# Editing an antibody against a DUF2007 protein

This site asked an antibody to meet two kinds of chemistry at once: a helix bearing both acidic and basic side chains, and neighbouring strands rich in valine and isoleucine. The target was a DUF2007 domain-containing protein from Candidatus Anoxychlamydiales bacterium. All structures and binding effects here were predicted, not measured.

Target sequence: MSEIVCIKIFIDKLKAEICKDYLSKEGIVSYLNSDDCGGLEPQMAIHGVKLMVNEEDSKRALALISDLETN

Starting Fv: VH: EVQLVESGGGVVQPGGSLRLSCAASGFTFRNYWMHWVRQAPGKGLEWVSVIGRSSSTIYYADSVKGRFSISRDDSKNSLYLQMNSLRTEDTALYYCAKEGVLIDDGVMKPGDFLDVWGQGTTVTVSS VL: QSVLTQPPSASGTPGQRVTISCSGSSSNIGSYSVNWYQQLPGTAPKLLIYSNSNRASGVPDRFSGSKSGTSASLAISGLQSEDEADYYCAAWDNSNTYVFGGGTKLTVL

The predicted pose of the binder on its target:
Amino acid sequence: MSEIVCIKIFIDKLKAEICKDYLSKEGIVSYLNSDDCGGLEPQMAIHGVKLMVNEEDSKRALALISDLETN
Amino acid sequence: EVQLVESGGGVVQPGGSLRLSCAASGFTFRNYWMHWVRQAPGKGLEWVSVIGRSSSTIYYADSVKGRFSISRDDSKNSLYLQMNSLRTEDTALYYCAKEGVLIDDGVMKPGDFLDVWGQGTTVTVSS
Amino acid sequence: QSVLTQPPSASGTPGQRVTISCSGSSSNIGSYSVNWYQQLPGTAPKLLIYSNSNRASGVPDRFSGSKSGTSASLAISGLQSEDEADYYCAAWDNSNTYVFGGGTKLTVL
């Protein structure tokens, strides 16, 4: 059973979805976890959207996200 | 103070077995990836193995795969390396090392650097 | 031999600037951060530089690291006699292994 780890937090949900799709194309399963109140309380989303991966993928996922941000 | 103390080294013949231990203190052991790194006499550092949290992720160097087994016991703050089918080229000082974490925008992210090392335990394999 | 290539030795006089190179490939330095370790004679290695350029706690700012493409460099300015040590670069690799350079023995003349 794999542990789940946060590799990045996004304020912009669109950027989070783009990164998730990029990881998927690279064969890495990822998850988005938003701490908003289902969109009813937008101010509750100040913590952002967490991009989460299985721990076994964390090194490669972090590297891939870093490359995407600089390119 | 973060400390790592290795033990269990010794002299064995080729084909023999040894079990190394690493006692950890001063940090929450179960939250960190732990590594073994070795150094043959007069030679450089060679990475051996890593184990992730809850033993979820385990990797080995090709030179030891199938012969060595890394494990951890979080209740005892201990890391282990079971070494089987030992060869003369396994002769080295074996270090236990803790992987560090990154803090970015207040979020802990996985690192890939070894921020604390033990003093090592010597394994000699000779016929 | 080692996956990452370093010169086996380097030297300088006190006050000089010395650089130590580390050459890898797209599967390691080209994809992952580079870390540097210092090993003083008779001691365990210690972390010197992490994430390409960040100094570990207690490391003087005369130590600096950089990365370009598949290569990395450690620079030591204002060289001091206590800098005499072995230096190793390291990085994660796409093979799910952590790889070290062969090490550079720095001599302060």

HC and LC mark the binder's heavy and light chains, each numbered sequentially.

## Step 1: HC Asp105Met

HC Asp105, in CDR-H3, had no stable contact with the target. With methionine there, the binder was predicted to hold the target more firmly, and became the incumbent. The new side chain lay against target Ile9, Ile11 and Ile46, a nonpolar patch that probably suited it better than a carboxylate.

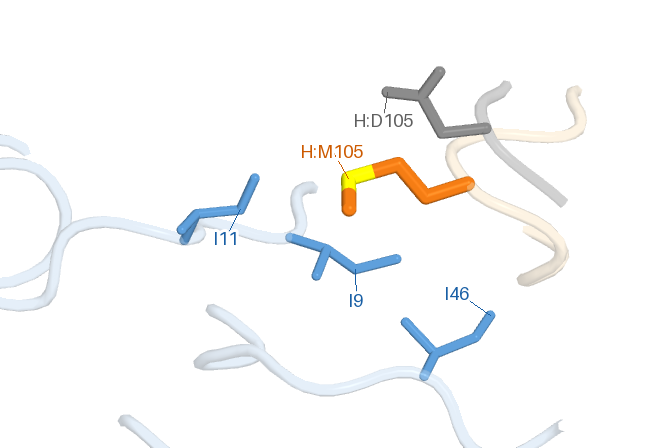
HC Asp105Met, old side chain gray and new orange, with target Ile9, Ile11 and Ile46 in blue. Here and below, any dashes link polar atoms that lie close in one sampled model; a bond that most other predictions lack is treated as absent in the text.

## Step 2: HC Asp112Pro

HC Asp112, in CDR-H3, grazed target Lys59. The proline variant performed far worse than the incumbent in the prediction. Proline rested against Lys59, but HC Arg53 and Ser56 lost hydrogen bonds to the target, suggesting that a constrained loop shifted the wider fit.

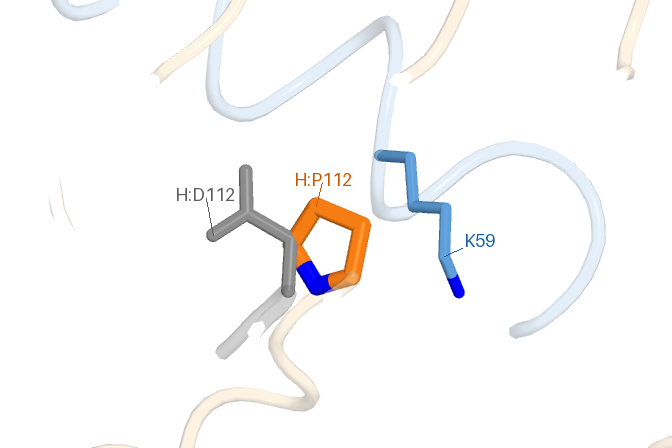
HC Asp112Pro beside target Lys59.

## Step 3: LC Ser31Tyr

LC Ser31, in CDR-L1, brushed target Ala63. Tyrosine seemed not to matter for modelled binding and was not kept. It reached target Arg60, Ala63 and Leu64, but covering more helix here apparently added little.

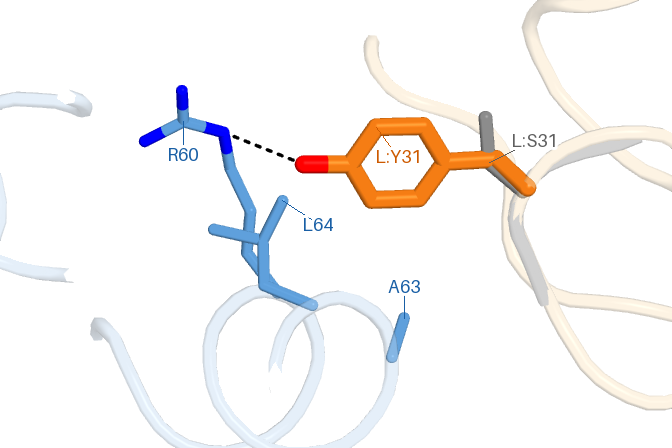
LC Ser31Tyr with target Arg60, Ala63 and Leu64.

## Step 4: HC Arg53Lys

HC Arg53, in CDR-H2, touched target Glu3, hydrogen-bonded to the Ile4 backbone and formed a salt bridge with Glu55. The computed verdict on lysine was steady binding, so the incumbent stayed. Lysine lost the Ile4 bond and the bridge, but kept its packing against both glutamates and a backbone hydrogen bond to Glu55, which perhaps sufficed.

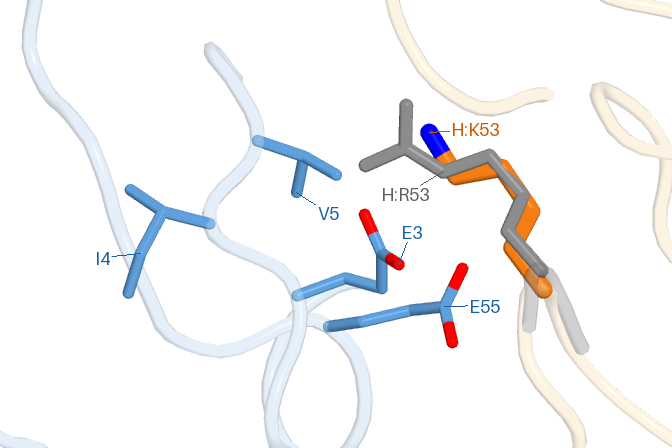
HC Arg53Lys with target Glu3, Ile4, Val5 and Glu55.

## Step 5: HC Tyr59Asp/HC Gly111Ala/LC Tyr32Asn

HC Tyr59 skimmed target Glu56, the HC Gly111 backbone hydrogen-bonded to target Lys59, and LC Tyr32 covered target Lys59, Arg60 and Ala63. The edited binder ended up with far worse predicted binding and could not be placed reliably. Lost aromatic cover or crowding at the glycine could have been responsible.

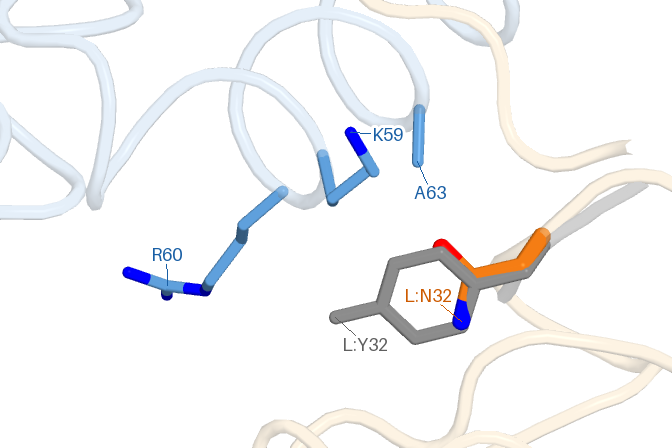
LC Tyr32Asn, overlaid on the earlier pose, with target Lys59, Arg60 and Ala63.

## Step 6: HC Ser54Gly/HC Gly111Leu/LC Trp92Ile

HC Ser54 hydrogen-bonded to target Glu3, while HC Gly111 and LC Trp92, in CDR-L3, met target Lys59. With these edits, the binder was expected to hold the target far less firmly. Its position was uncertain; the enclosure around Lys59 may have been disrupted, though no single edit could be blamed.

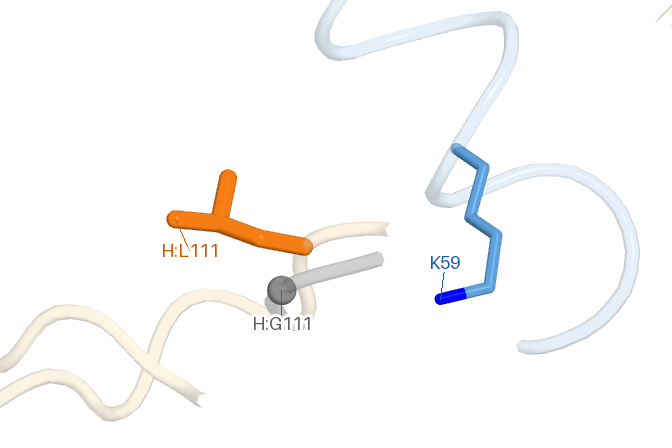
HC Gly111Leu beside target Lys59.

## Step 7: HC Arg53Ala/HC Glu99Trp/LC Trp92Glu

HC Arg53 paired with target Glu55, HC Glu99 formed a salt bridge with target Lys59, and LC Trp92 flanked that lysine. In the model, this variant performed far worse than the incumbent. No dependable pose emerged, plausibly because the edits together removed complementary charges and aromatic packing.

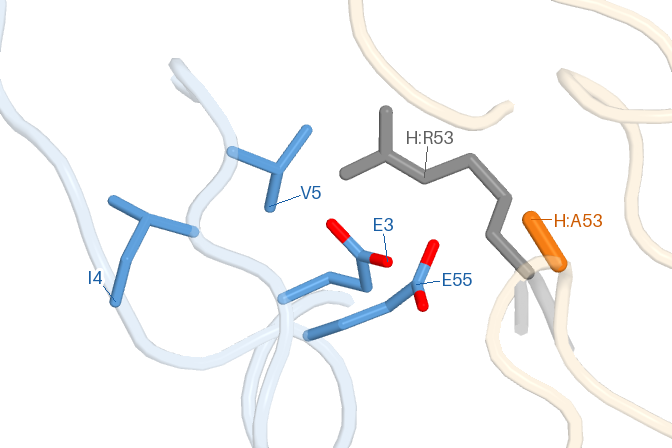
HC Arg53Ala, overlaid on the earlier pose, with target Glu3, Ile4, Val5 and Glu55.

## Step 8: HC Pro110Leu

HC Pro110, in CDR-H3, nestled between strand and helix against target Val5, Ser58 and Leu62. Leucine seemed to hurt predicted binding severely and left the pose unresolved. Since both residues are nonpolar, proline's compact shape or backbone restraint probably mattered.

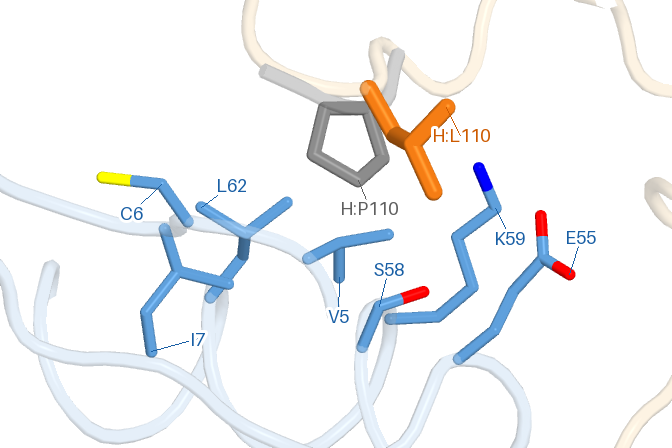
HC Pro110Leu among target residues including Val5, Ser58 and Leu62.

## Step 9: HC Thr57Phe

HC Thr57, in CDR-H2, leaned on target Glu56. The computed verdict on phenylalanine was sharply worsened binding. The ring touched target Glu55 and Glu56, but HC Arg53 lost its packing against target Glu3 and its hydrogen bonds to Ile4 and Glu55. The added bulk may have displaced the loop.

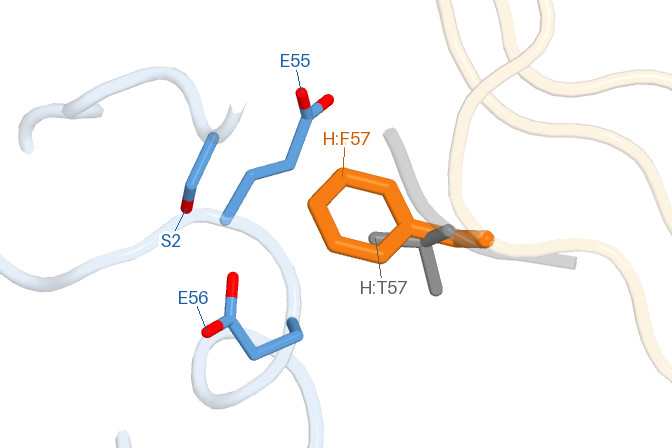
HC Thr57Phe with target Ser2, Glu55 and Glu56.

## Step 10: HC Ser54Thr/HC Gly106Ala/LC Tyr32Ser

HC Ser54 hydrogen-bonded to target Glu3, HC Gly106 just reached target Ile46, and LC Tyr32 lay along the target helix. After these edits, the binder ended up binding far worse in the model, with no trustworthy placement. Losing the tyrosine was a suspect shared with step 5, but was never tested alone.

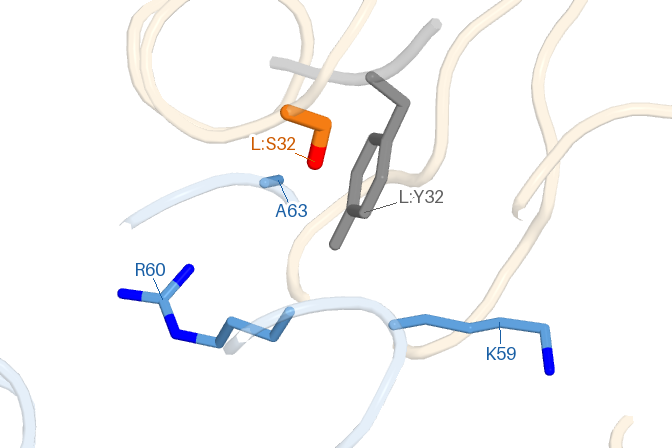
LC Tyr32Ser with target Lys59, Arg60 and Ala63.

## Step 11: HC Trp33Asp

HC Trp33, in CDR-H1, hydrogen-bonded to target Glu55 and lay against both it and Lys59. With aspartate, the binder was predicted to hold the target far less firmly. No clear pose remained, likely because a broad ring had given way to a negative charge beside a glutamate.

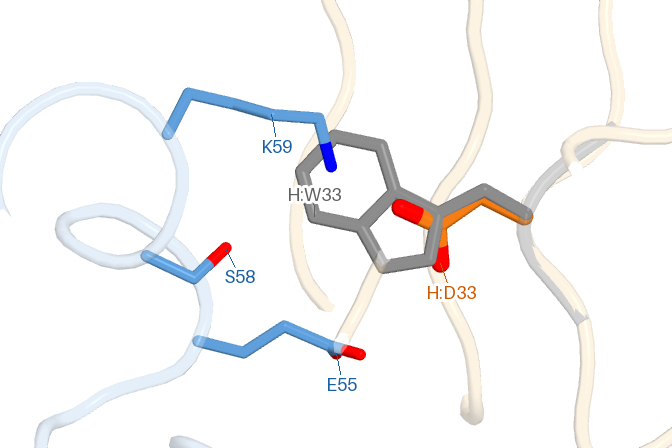
HC Trp33Asp, overlaid on the earlier pose, with target Glu55, Ser58 and Lys59.

## Step 12: HC Arg53Lys/HC Lys109Ile/LC Ala56Pro

HC Arg53 engaged target Glu3, Ile4 and Glu55. HC Lys109, in CDR-H3, touched target Ile7 and Leu62 and hydrogen-bonded to the Ile7 backbone, while LC Ala56, in CDR-L2, had no lasting contact. The variant was predicted to outperform the incumbent and replaced it.

HC Ile109 met target Cys6, Ile7 and Leu62, HC Lys53 behaved as in step 4, and LC Pro56 found no partner. New hydrogen bonds joined HC Thr57 to target Glu55 and HC Asp104 to the target Ile9 backbone. Since HC Arg53Lys alone had been neutral, isoleucine against the nonpolar strand was a plausible but unproven cause.

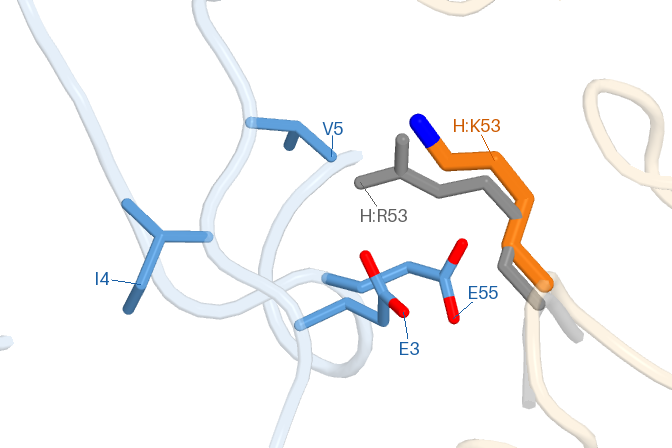
HC Arg53Lys near target Glu3, Ile4, Val5 and Glu55.

## Step 13: HC Ser55Glu

HC Ser55, in CDR-H2, had no consistent target contact. Glutamate seemed to help predicted binding and was carried forward. It found no partner either, so any effect was presumably indirect. HC Lys53 gained a salt bridge to target Glu3, while target Glu55 gained a hydrogen bond from the HC Ser54 backbone and packing from HC Thr57. HC Ser54 and Ser56 lost hydrogen bonds to target Glu3 and Glu55, respectively.

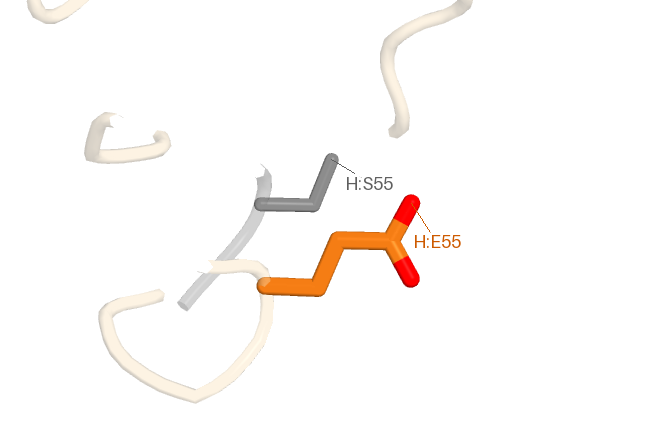
HC Ser55Glu, with no target residue near enough to draw.

## Step 14: HC Ser54Leu

HC Ser54 now hydrogen-bonded to the target Met1 backbone and, through its own backbone, to target Glu55. The modelled verdict on leucine was worsened binding. Leucine only grazed target Glu3; at target Glu55, HC Ser56 regained its bond but HC Thr57 lost its packing. This polar corner probably favored a small hydrogen-bonding residue.

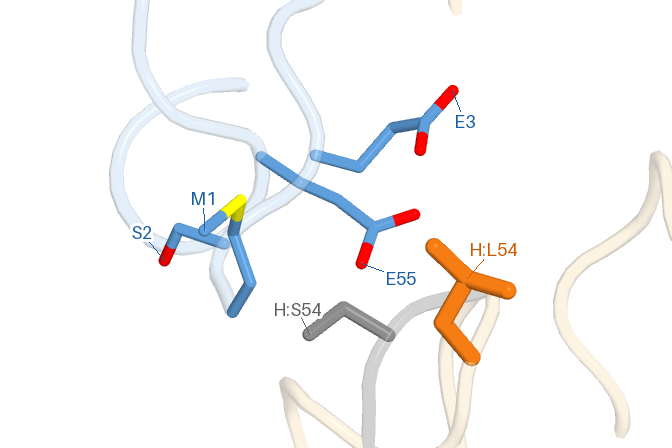
HC Ser54Leu with target Met1, Ser2, Glu3 and Glu55.

## Step 15: HC Ile109Pro

HC Ile109 sat against target Cys6 and Ile7. With proline, the binder ended up with weaker predicted binding. Proline touched target Ile7 and Leu62, and HC Asp104 gained a salt bridge to target Lys8. However, HC Met105, HC Pro110 and LC Tyr32 lost packing against target Ile9, Leu62 and Lys59, respectively, suggesting a distorted loop.

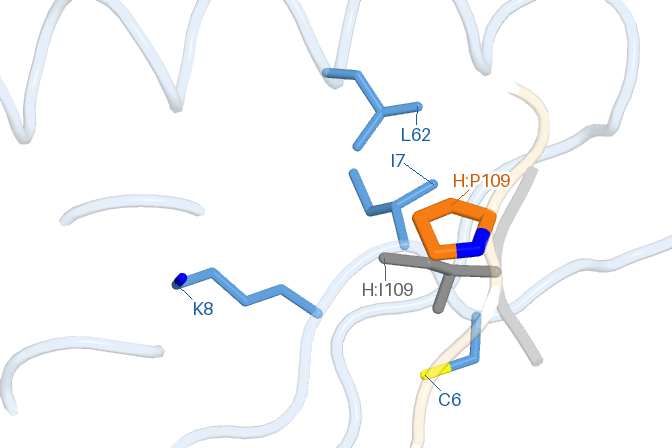
HC Ile109Pro with target Cys6, Ile7, Lys8 and Leu62.

## The resulting design

The step 13 incumbent was best overall, with a confidently modelled interface and far better predicted binding than the start. It carried HC Arg53Lys/Ser55Glu/Asp105Met/Lys109Ile and LC Ala56Pro.

Final Fv: VH: EVQLVESGGGVVQPGGSLRLSCAASGFTFRNYWMHWVRQAPGKGLEWVSVIGKSESTIYYADSVKGRFSISRDDSKNSLYLQMNSLRTEDTALYYCAKEGVLIDMGVMIPGDFLDVWGQGTTVTVSS VL: QSVLTQPPSASGTPGQRVTISCSGSSSNIGSYSVNWYQQLPGTAPKLLIYSNSNRPSGVPDRFSGSKSGTSASLAISGLQSEDEADYYCAAWDNSNTYVFGGGTKLTVL

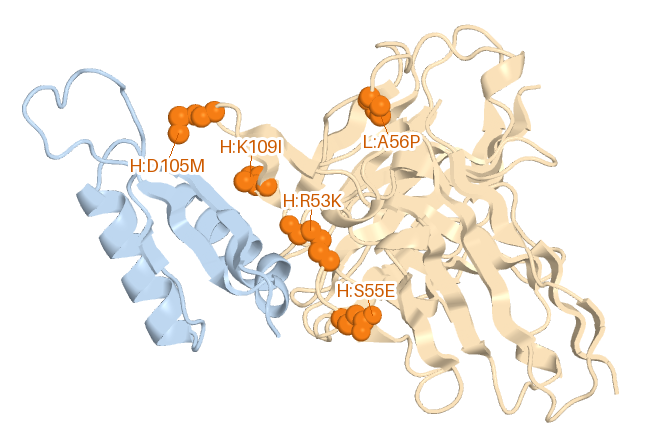
The final complex, target pale blue and binder pale orange, with changed side chains as orange spheres.

## What this target wanted

Along the target strand from Val5 to Ile9, the predictions favored a nonpolar CDR-H3, with HC Met105, compact HC Pro110 and probably HC Ile109. Around target Lys59, they favored keeping aromatic HC Trp33 and, on evidence from combined edits only, aromatic LC Tyr32 and Trp92, acidic HC Glu99 and tiny HC Gly111. Near target Glu3 and Glu55, they favored designs with a basic residue at HC 53, small polar residues at HC 54 and 57, and glutamate at HC 55. They disfavored bulky replacements at HC 54, 57 and 110, an acid at HC 33, and new prolines at HC 109 or 112.